Interviewer: The target is a DUF922 domain-containing protein from Algibacter: MIKILAFLFCTISFQTGEAVISWEDGYKLSWSDFKGKPKQNSGAVAETASGISFGFSVKELNSNIVSYTTEVHAYFSVEKSWFHKDKASDYILEHEQLHFDITELFARKFRKEIAQQKVSNDIKAKLKVIYKKHVTDLGMMQKRYDAETDHSKKIDAQQRWQLFIKKELDKLSKFKLIE

The starting nanobody, numbered sequentially rather than by antibody convention, is: EVQLVESGGGVVQPGGSLRLSCAASGFTFKNYIMHWVRQAPGKGPEWVSSISQSGKIILYADSVKGRFTISRDNSKNTLYLQMNSLRPEDTALYYCARTGGPVWLDEHTPPIIDYSSQGTLVTVSS

Computed backbone of the complex, before any changes:
Amino acid sequence: MIKILAFLFCTISFQTGEAVISWEDGYKLSWSDFKGKPKQNSGAVAETASGISFGFSVKELNSNIVSYTTEVHAYFSVEKSWFHKDKASDYILEHEQLHFDITELFARKFRKEIAQQKVSNDIKAKLKVIYKKHVTDLGMMQKRYDAETDHSKKIDAQQRWQLFIKKELDKLSKFKLIE
Amino acid sequence: EVQLVESGGGVVQPGGSLRLSCAASGFTFKNYIMHWVRQAPGKGPEWVSSISQSGKIILYADSVKGRFTISRDNSKNTLYLQMNSLRPEDTALYYCARTGGPVWLDEHTPPIIDYSSQGTLVTVSS
């Protein structure tokens, strides 16, 4: 018993690890949400770590899948997101907030594509492929955002990206999570 | 400080029932996937059940399907496991656990656990 408990606390306790914030309309990140260790040699002032959580279950009748249920969340990783305190500003926080908004955009895109699927015995495999595609495309858009804005340094590009993402989220507003 | 404190363990006869509770504090409970895990004497940990953030996705190990029911109450920050039709092989230390961060959740993917409780003993014997 003690040996089993010690093994569990040593191997699966990530006591500093995965504190998360789920994307919610009306909640804006603050610098107090960025608790990760700042990277010293990156040149960046801050970094947003975020991603998509996906849950899936099926209902079977006579060995056939007759329905499925999914749950998708955009998450901000509190302990993996960081900033340099002496260089941070409200403007840079808005840049980091947009990183999280981009992750929500891809959560909505994923929910939309899930809604277009038909039930089938291979639905789990199909959803895994769709998930991986959206995660890949999310990563590509995140890189493009930083490249085009030069990590927030190009104010005009930052403003264009903010308007673009707002418009894209609004187009997919029916795929926002309901409270 | 993250805390998960379980209760409801005890000794029951085969065919009996128990309800386990897991009270959460120090984190935003509704943002986390929650799990029950058990460890029988002399064996490694065995995943029992998982429940998604909203409670909409519920998964069970084959060994407990139809007998156990996982649930959560996000307003009370509490996770539950209703265990019915208990068998001697259900004897184990039962603990609750959470998963945060971007993950894939299904019946075949082992959970990535970032925090777990101490455990409560369930003994099923005649």
């Amino acid at each position: 018993m003690i040996k089993i408990l010690a093994f569990l606390f040593c191997t699966i306790s990530f006591q500093t690890g995965e504190a998360v914030i789920s994307w919610e309309d009306g909640y804006k990140l603050s610098w107090s949400d960025f608790k990760g260790k700042p990277k010293q040699n990156s040149g960046a002032v801050a970094e947003t770590a975020s991603g998509i959580s996906f849950g899936f279950s099926v209902k079977e009748l006579n060995s056939n899948i007759v329905s499925y249920t999914t749950e998708v969340h955009a998450y901000f990783s509190v302990e993996k997101s960081w900033f340099h305190k002496d260089k941070a500003s409200d403007y840079i926080l808005e840049h980091e907030q947009l990183h999280f908004d981009i992750t929500e955009l891809f959560a909505r895109k994923f929910r939309k594509e899930i809604a277009q699927q038909k039930v089938s015995n291979d639905i789990k495999a199909k959803l895994k492929v769709i998930y991986k595609k959206h995660v890949t495309d999310l990563g590509m858009m995140q890189k493009r955002y930083d490249a085009e804005t030069d990590h927030s340094k190009k104010i005009d590009a930052q403003q264009r990206w903010q308007l673009f993402i707002k418009k894209e989220l609004d187009k997919l507003s029916k795929f926002k999570l309901i409270e | 400080e993250v805390q998960l404190v379980e209760s409801g363990g005890g000794v029951v006869q085969p065919g009996g029932s128990l309800r386990l509770s897991c009270a959460a504090s120090g984190f935003t409970f509704k943002n986390y996937i929650m799990h029950w895990v058990r460890q029988a004497p002399g064996k490694g940990p065995e995943w029992v059940s998982s429940i998604s953030q909203s409670g909409k996705i519920i998964l069970y190990a084959d060994s407990v399907k139809g007998r156990f029911t996982i649930s959560r109450d996000n307003s009370k920050n509490t996770l539950y496991l209703q265990m019915n039709s208990l068998r001697p092989e259900d004897t184990a230390l039962y603990y609750c656990a959470r998963t945060g961060g971007p993950v894939w959740l299904d019946e075949h993917t082992p959970p990535i656990i970032d925090y777990s409780s101490q455990g409560t003993l369930v003994t099923v014997s005649s």

Designer: Every structure and outcome here is a computed prediction, unconfirmed by experiment.

Interviewer: The first trial is Ser54→Leu + Ile57→Val. Binder Ser54 hydrogen-bonds to target Glu71, while Ile57 rests on target Gly55, Phe56 and Thr69 through Glu71. Does the target get a stronger partner?

Designer: Yes, a stronger predicted partner, which becomes the template for further mutations. Leu54 keeps the backbone bond and lies against target Glu71, His73, Leu177 and Glu179. Val57 retains target Gly55, Phe56 and Thr70. Leucine's wider packing may help, but neither mutation is isolated.

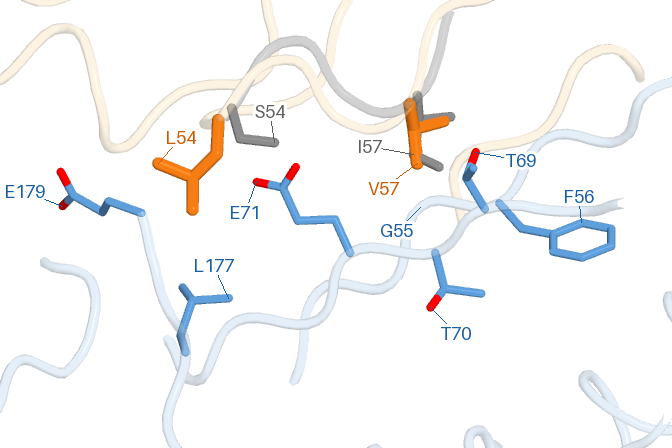
Ser54→Leu + Ile57→Val near target Phe56, Glu71 and Leu177, with old side chains gray, new ones orange and target residues blue. These views use one predicted model apiece and draw its polar contacts as dashes; the description keeps to bonds found in a majority of the models.

Interviewer: Tyr32→Trp + Leu59→Met: keep or toss? Tyr32 hydrogen-bonds to the target backbone at Ala19 and Val20, and Leu59 touches target Ser57.

Designer: Toss; predicted binding worsens. The pose shifts, Trp32 only leans on target Ala19, and Met59 finds no steady partner. Losing tyrosine's hydroxyl may contribute.

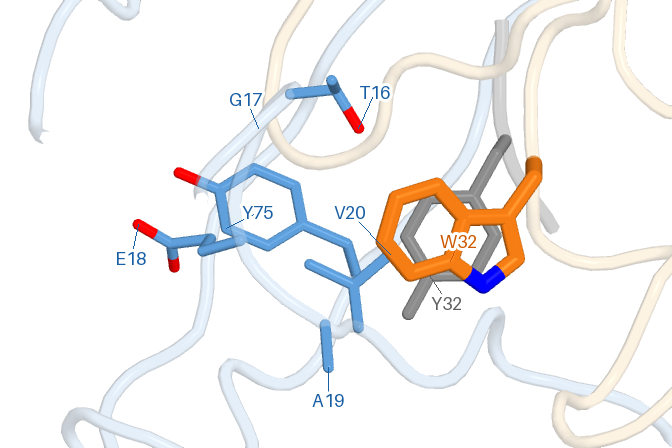
Tyr32→Trp beside target Ala19 and Val20.

Interviewer: Does Val57→Met, against target Gly55, Phe56 and Thr70, improve binding?

Designer: No, a large predicted regression. Met57 trades target Thr70 for Ser57 as the binder moves. These strands probably suit a compact, branched side chain better than a long, flexible one.

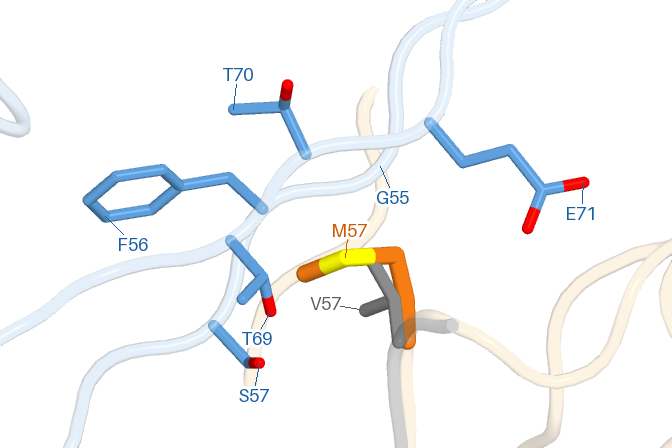
Val57→Met near target Gly55, Phe56, Ser57 and Thr70.

Interviewer: Would Arg98→Val + Val103→Gln mature affinity? Arg98 hydrogen-bonds to the backbone of target Gly17, and Val103 pairs backbones with target Phe54.

Designer: No, predicted affinity stays about flat, so the template stands. Val98 meets target Phe14, and Gln103 keeps the pairing, which needs no side-chain atoms.

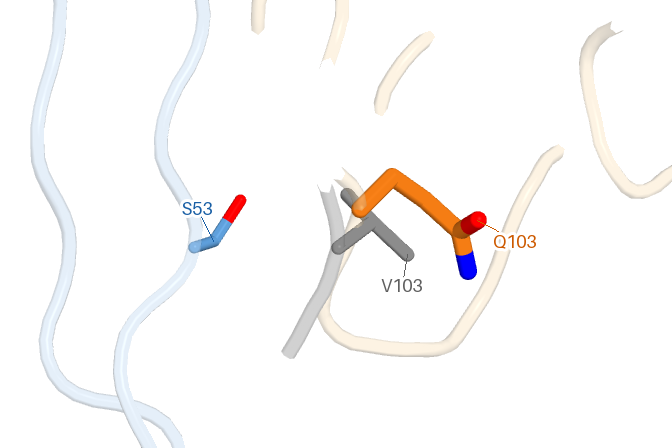
Val103→Gln beside target Ser53.

Interviewer: Does Val57→Pro + Asp106→Tyr make a stronger partner? Val57 sits on the target strands, while Asp106 grazes target Phe56.

Designer: No, a far weaker one is predicted, with no reliable placement. Proline might distort the backbone, but either mutation could be responsible.

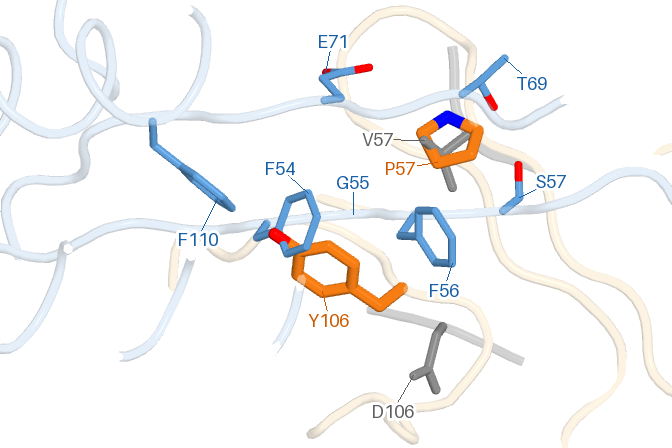
Val57→Pro + Asp106→Tyr, overlaid on the template's pose, near target Phe54, Phe56 and Glu71.

Interviewer: Keep or toss Val57→Asn + Leu105→Ser? Both original residues touch target Gly55, and Leu105 pairs backbones with target Phe54 and Phe56.

Designer: Toss; modelled binding worsens sharply. The pose is too uncertain to read contacts, though replacing two hydrophobic side chains with polar ones plausibly weakens packing.

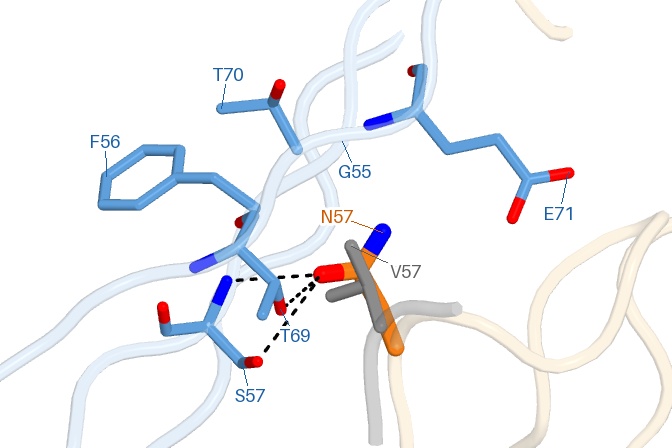
Val57→Asn near target Gly55, Phe56 and Thr70.

Interviewer: Is Val57→Arg + Tyr115→Ile an improvement? Val57 has its usual strand contacts, and Tyr115 brushes target Gln15.

Designer: No, a large computed regression, again without a dependable pose. Arginine may be too long and charged for valine's place, although its effect is not isolated.

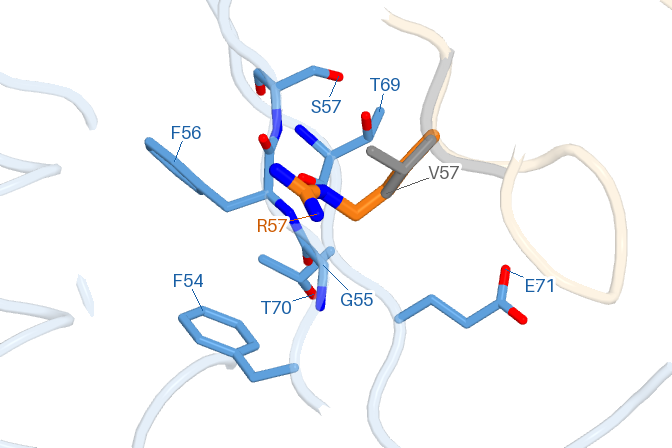
Val57→Arg, overlaid on the template's pose, near target Phe56 and Glu71.

Interviewer: Would Trp104→Ile count as affinity-maturing? Trp104 lies against target Phe54 and the target's helical Lys128 and Tyr131.

Designer: Yes, predicted affinity matures, and this becomes the template. Ile104 keeps only target Tyr131, but the pose shifts, and binder Asp106 gains packing against target Phe56 and a salt bridge to target Lys128. Removing the bulky ring may let its neighbors settle better.

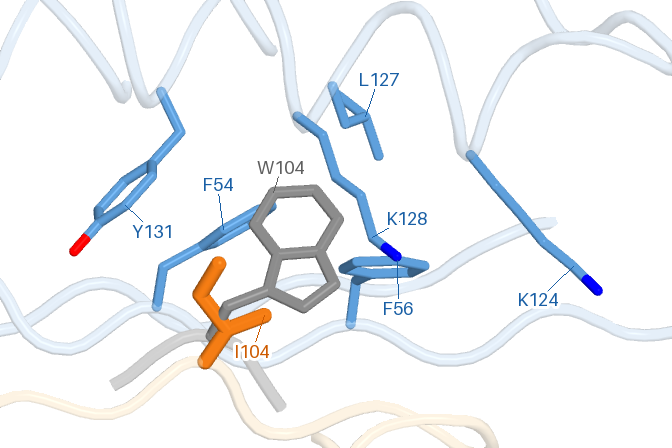
Trp104→Ile among target Phe54, Lys128 and Tyr131.

Interviewer: Does Leu105→His give a stronger partner? Leu105 bonds through its backbone to target Phe54 and Phe56.

Designer: No, a weaker one is expected. His105 keeps both bonds and touches target Gly55, but binder Gln53 loses its hydrogen bond to target Ser53. A polar ring may fit this strand less well than leucine.

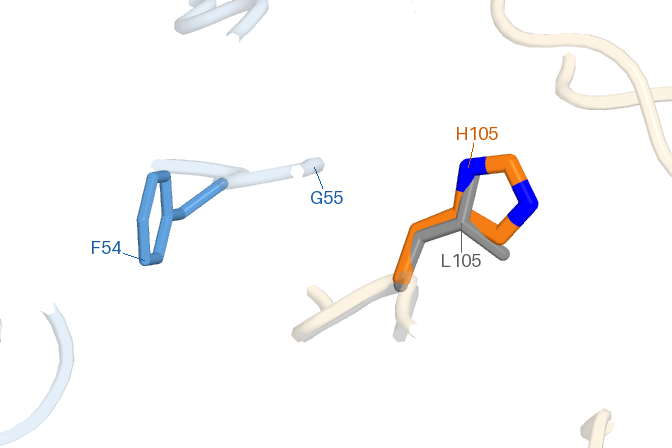
Leu105→His beside target Phe54 and Gly55.

Interviewer: Leu59→Thr + Pro110→Tyr changes residues touching target Ser57 and Thr11, respectively. Keep or toss?

Designer: Toss; predicted binding worsens greatly. Thr59 has no stable contact, Tyr110 reaches target Leu8, and binder Pro111 loses its backbone bond to target Ser13 in a shifted pose. Proline's rigidity and leucine's reach may both matter.

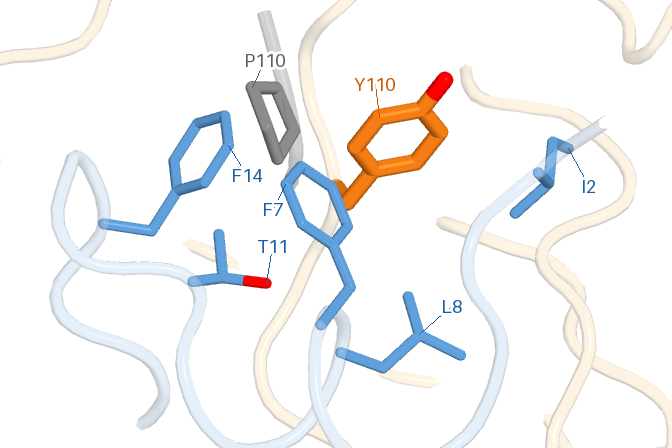
Pro110→Tyr near target Leu8 and Thr11.

Interviewer: Does Val103→Gly improve binding, at the backbone pairing with target Phe54?

Designer: No, modelled binding is about the same, and the template keeps valine. Gly103 retains that pairing and adds one with target Ile52, suggesting that the backbone does the work here.

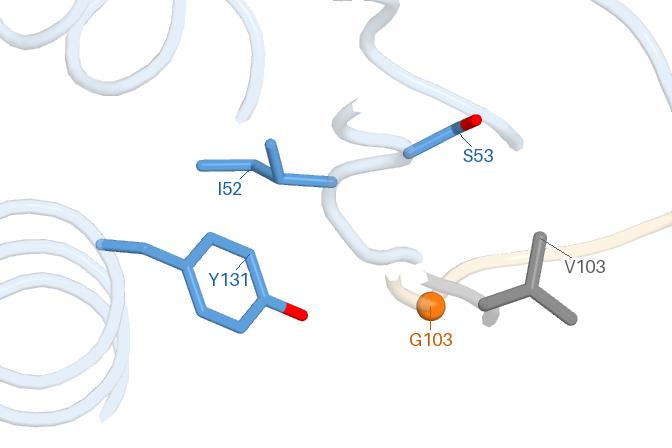
Val103→Gly near target Ile52, Ser53 and Tyr131.

Interviewer: Would Val57→Leu + Asp114→His mature affinity? Val57 meets the target strands, while Asp114 touches target Gln15 and Gly17 and hydrogen-bonds to the backbone of target Glu18.

Designer: No, predicted affinity erodes badly. The binder moves, Leu57 spreads to target Ser57, Thr69 and Glu71, and His114 lacks aspartate's hydrogen bond. That loss or leucine's different shape could be responsible.

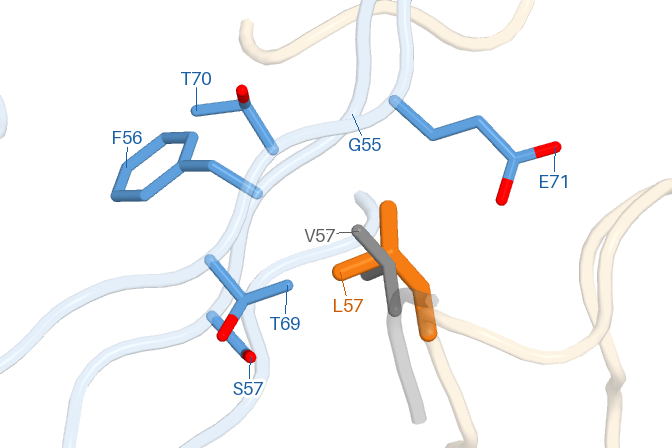
Val57→Leu near target Phe56, Ser57, Thr69 and Glu71.

Interviewer: Is Leu105→Phe + Ile113→Trp a stronger partner? Leu105 pairs with target Phe54 and Phe56. Ile113 nestles against target Ile12 and Phe14, pairing backbones with target Ser13 and Gln15.

Designer: No, a weaker predicted partner. Phe105 keeps its pairing, but the pose shifts and Trp113 contacts only target Phe9. Losing the grip on that target loop is a plausible cause.

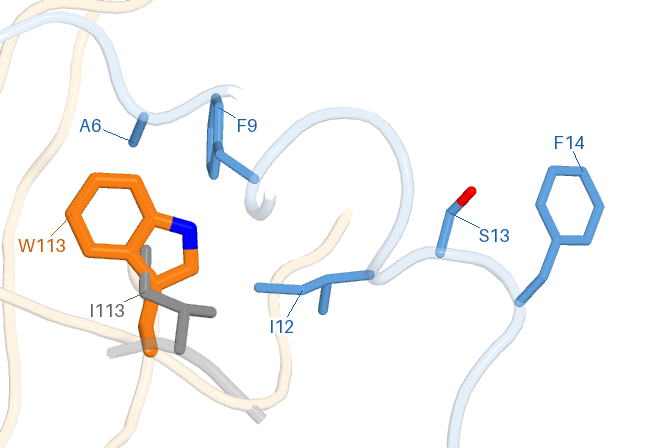
Ile113→Trp near target Phe9, Ile12 and Phe14.

Interviewer: Tyr32→Phe + Ile112→Pro: keep or toss? Tyr32 hydrogen-bonds to target Val20, and Ile112 rests on target Gln15.

Designer: Toss; computed binding worsens. In an altered pose, Phe32 lies along target Glu18 through Val20 without the hydrogen bond, and Pro112 makes no lasting contact. Either loss could matter.

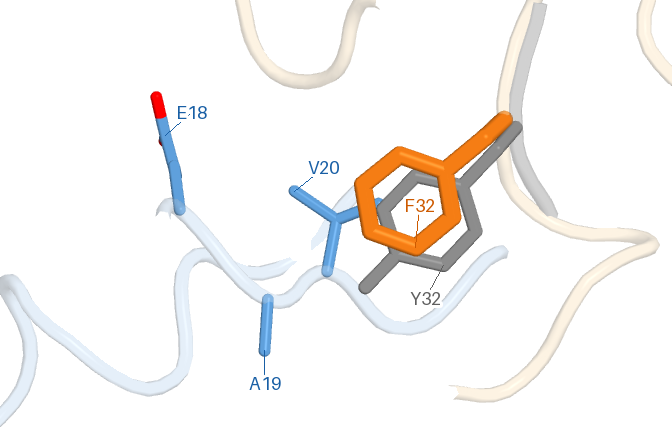
Tyr32→Phe beside target Glu18, Ala19 and Val20.

Interviewer: Does Asp106→Pro represent an improvement? Asp106 touches target Phe56 and forms the salt bridge with target Lys128.

Designer: No, a large predicted regression. The binder repositions, Pro106 just grazes target Phe9, and binder Leu105 loses its bond to target Phe54. Proline removes the charge and probably bends the neighboring backbone.

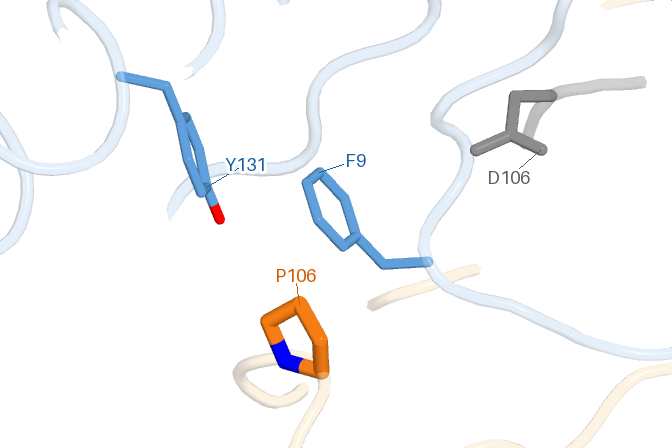
Asp106→Pro, with the template overlaid on the new pose, near target Phe9 and Tyr131.

Interviewer: Is Gly100→Asn + Leu105→Trp affinity-maturing? Gly100 skims target Gln15, Glu18 and Val20, while Leu105 pairs with the target strand.

Designer: No, expected affinity erodes. Asn100 still makes little contact, and Trp105 keeps the pairing while touching target Gly55. The pose shifts, but these local contacts do not explain the decline.

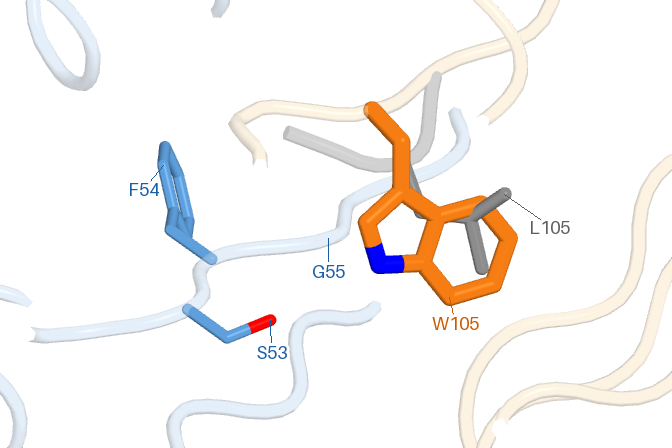
Leu105→Trp beside target Ser53, Phe54 and Gly55.

Interviewer: Does Ser52→Tyr give a stronger partner? Ser52 touches and hydrogen-bonds to target Glu71.

Designer: No, a much weaker one is predicted. Tyr52 covers target Phe54, Gly55 and Glu71 but loses the hydrogen bond, and binder Gln53, Lys56 and Leu59 each lose a contact. The ring probably crowds a site suited to a small hydroxyl-bearing residue.

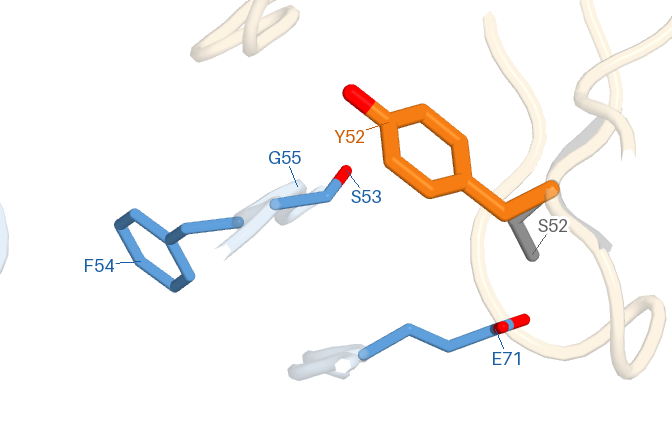
Ser52→Tyr among target Phe54, Gly55 and Glu71.

Interviewer: Which design ranks best overall?

Designer: The template carrying Ser54→Leu + Ile57→Val + Trp104→Ile, predicted to bind far better than the start: EVQLVESGGGVVQPGGSLRLSCAASGFTFKNYIMHWVRQAPGKGPEWVSSISQLGKVILYADSVKGRFTISRDNSKNTLYLQMNSLRPEDTALYYCARTGGPVILDEHTPPIIDYSSQGTLVTVSS

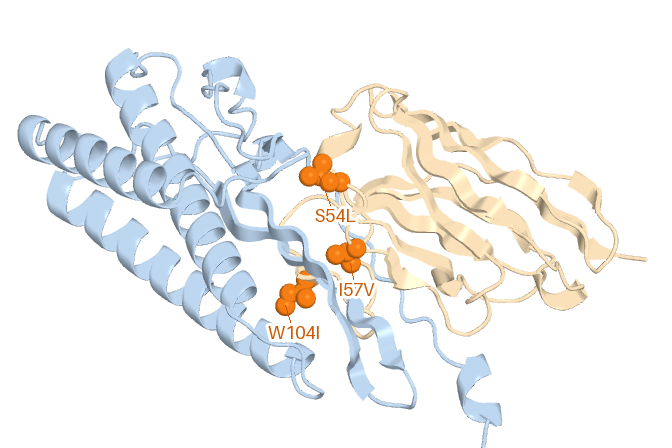
The final complex, with the target pale blue, the binder pale orange and the side chains that differ from the start as orange spheres.

Interviewer: What does this target want from a binder?

Designer: The predictions favor backbone pairing in two places: binder positions 103 and 105 along target Phe54 and Phe56, and binder positions 111 and 113 along target Ser13 and Gln15. Position 103 tolerates different side chains, while 105 does best with leucine.

Against the target strands, they favor a small hydrogen-bond donor at binder position 52, and leucine at 54 together with compact valine at 57. Toward the target helix, they favor isoleucine over tryptophan at binder position 104, with aspartate at 106 facing target Lys128. Binder Tyr32, Leu59 and Pro110 through Asp114 also look worth preserving, though that rests on contacts and paired mutations.

They disfavor long side chains at binder position 57, aromatic rings at 52 and 105, and proline at 106. A larger side chain can touch more of the target and still lower predicted binding, so judge it also by what its neighbors keep.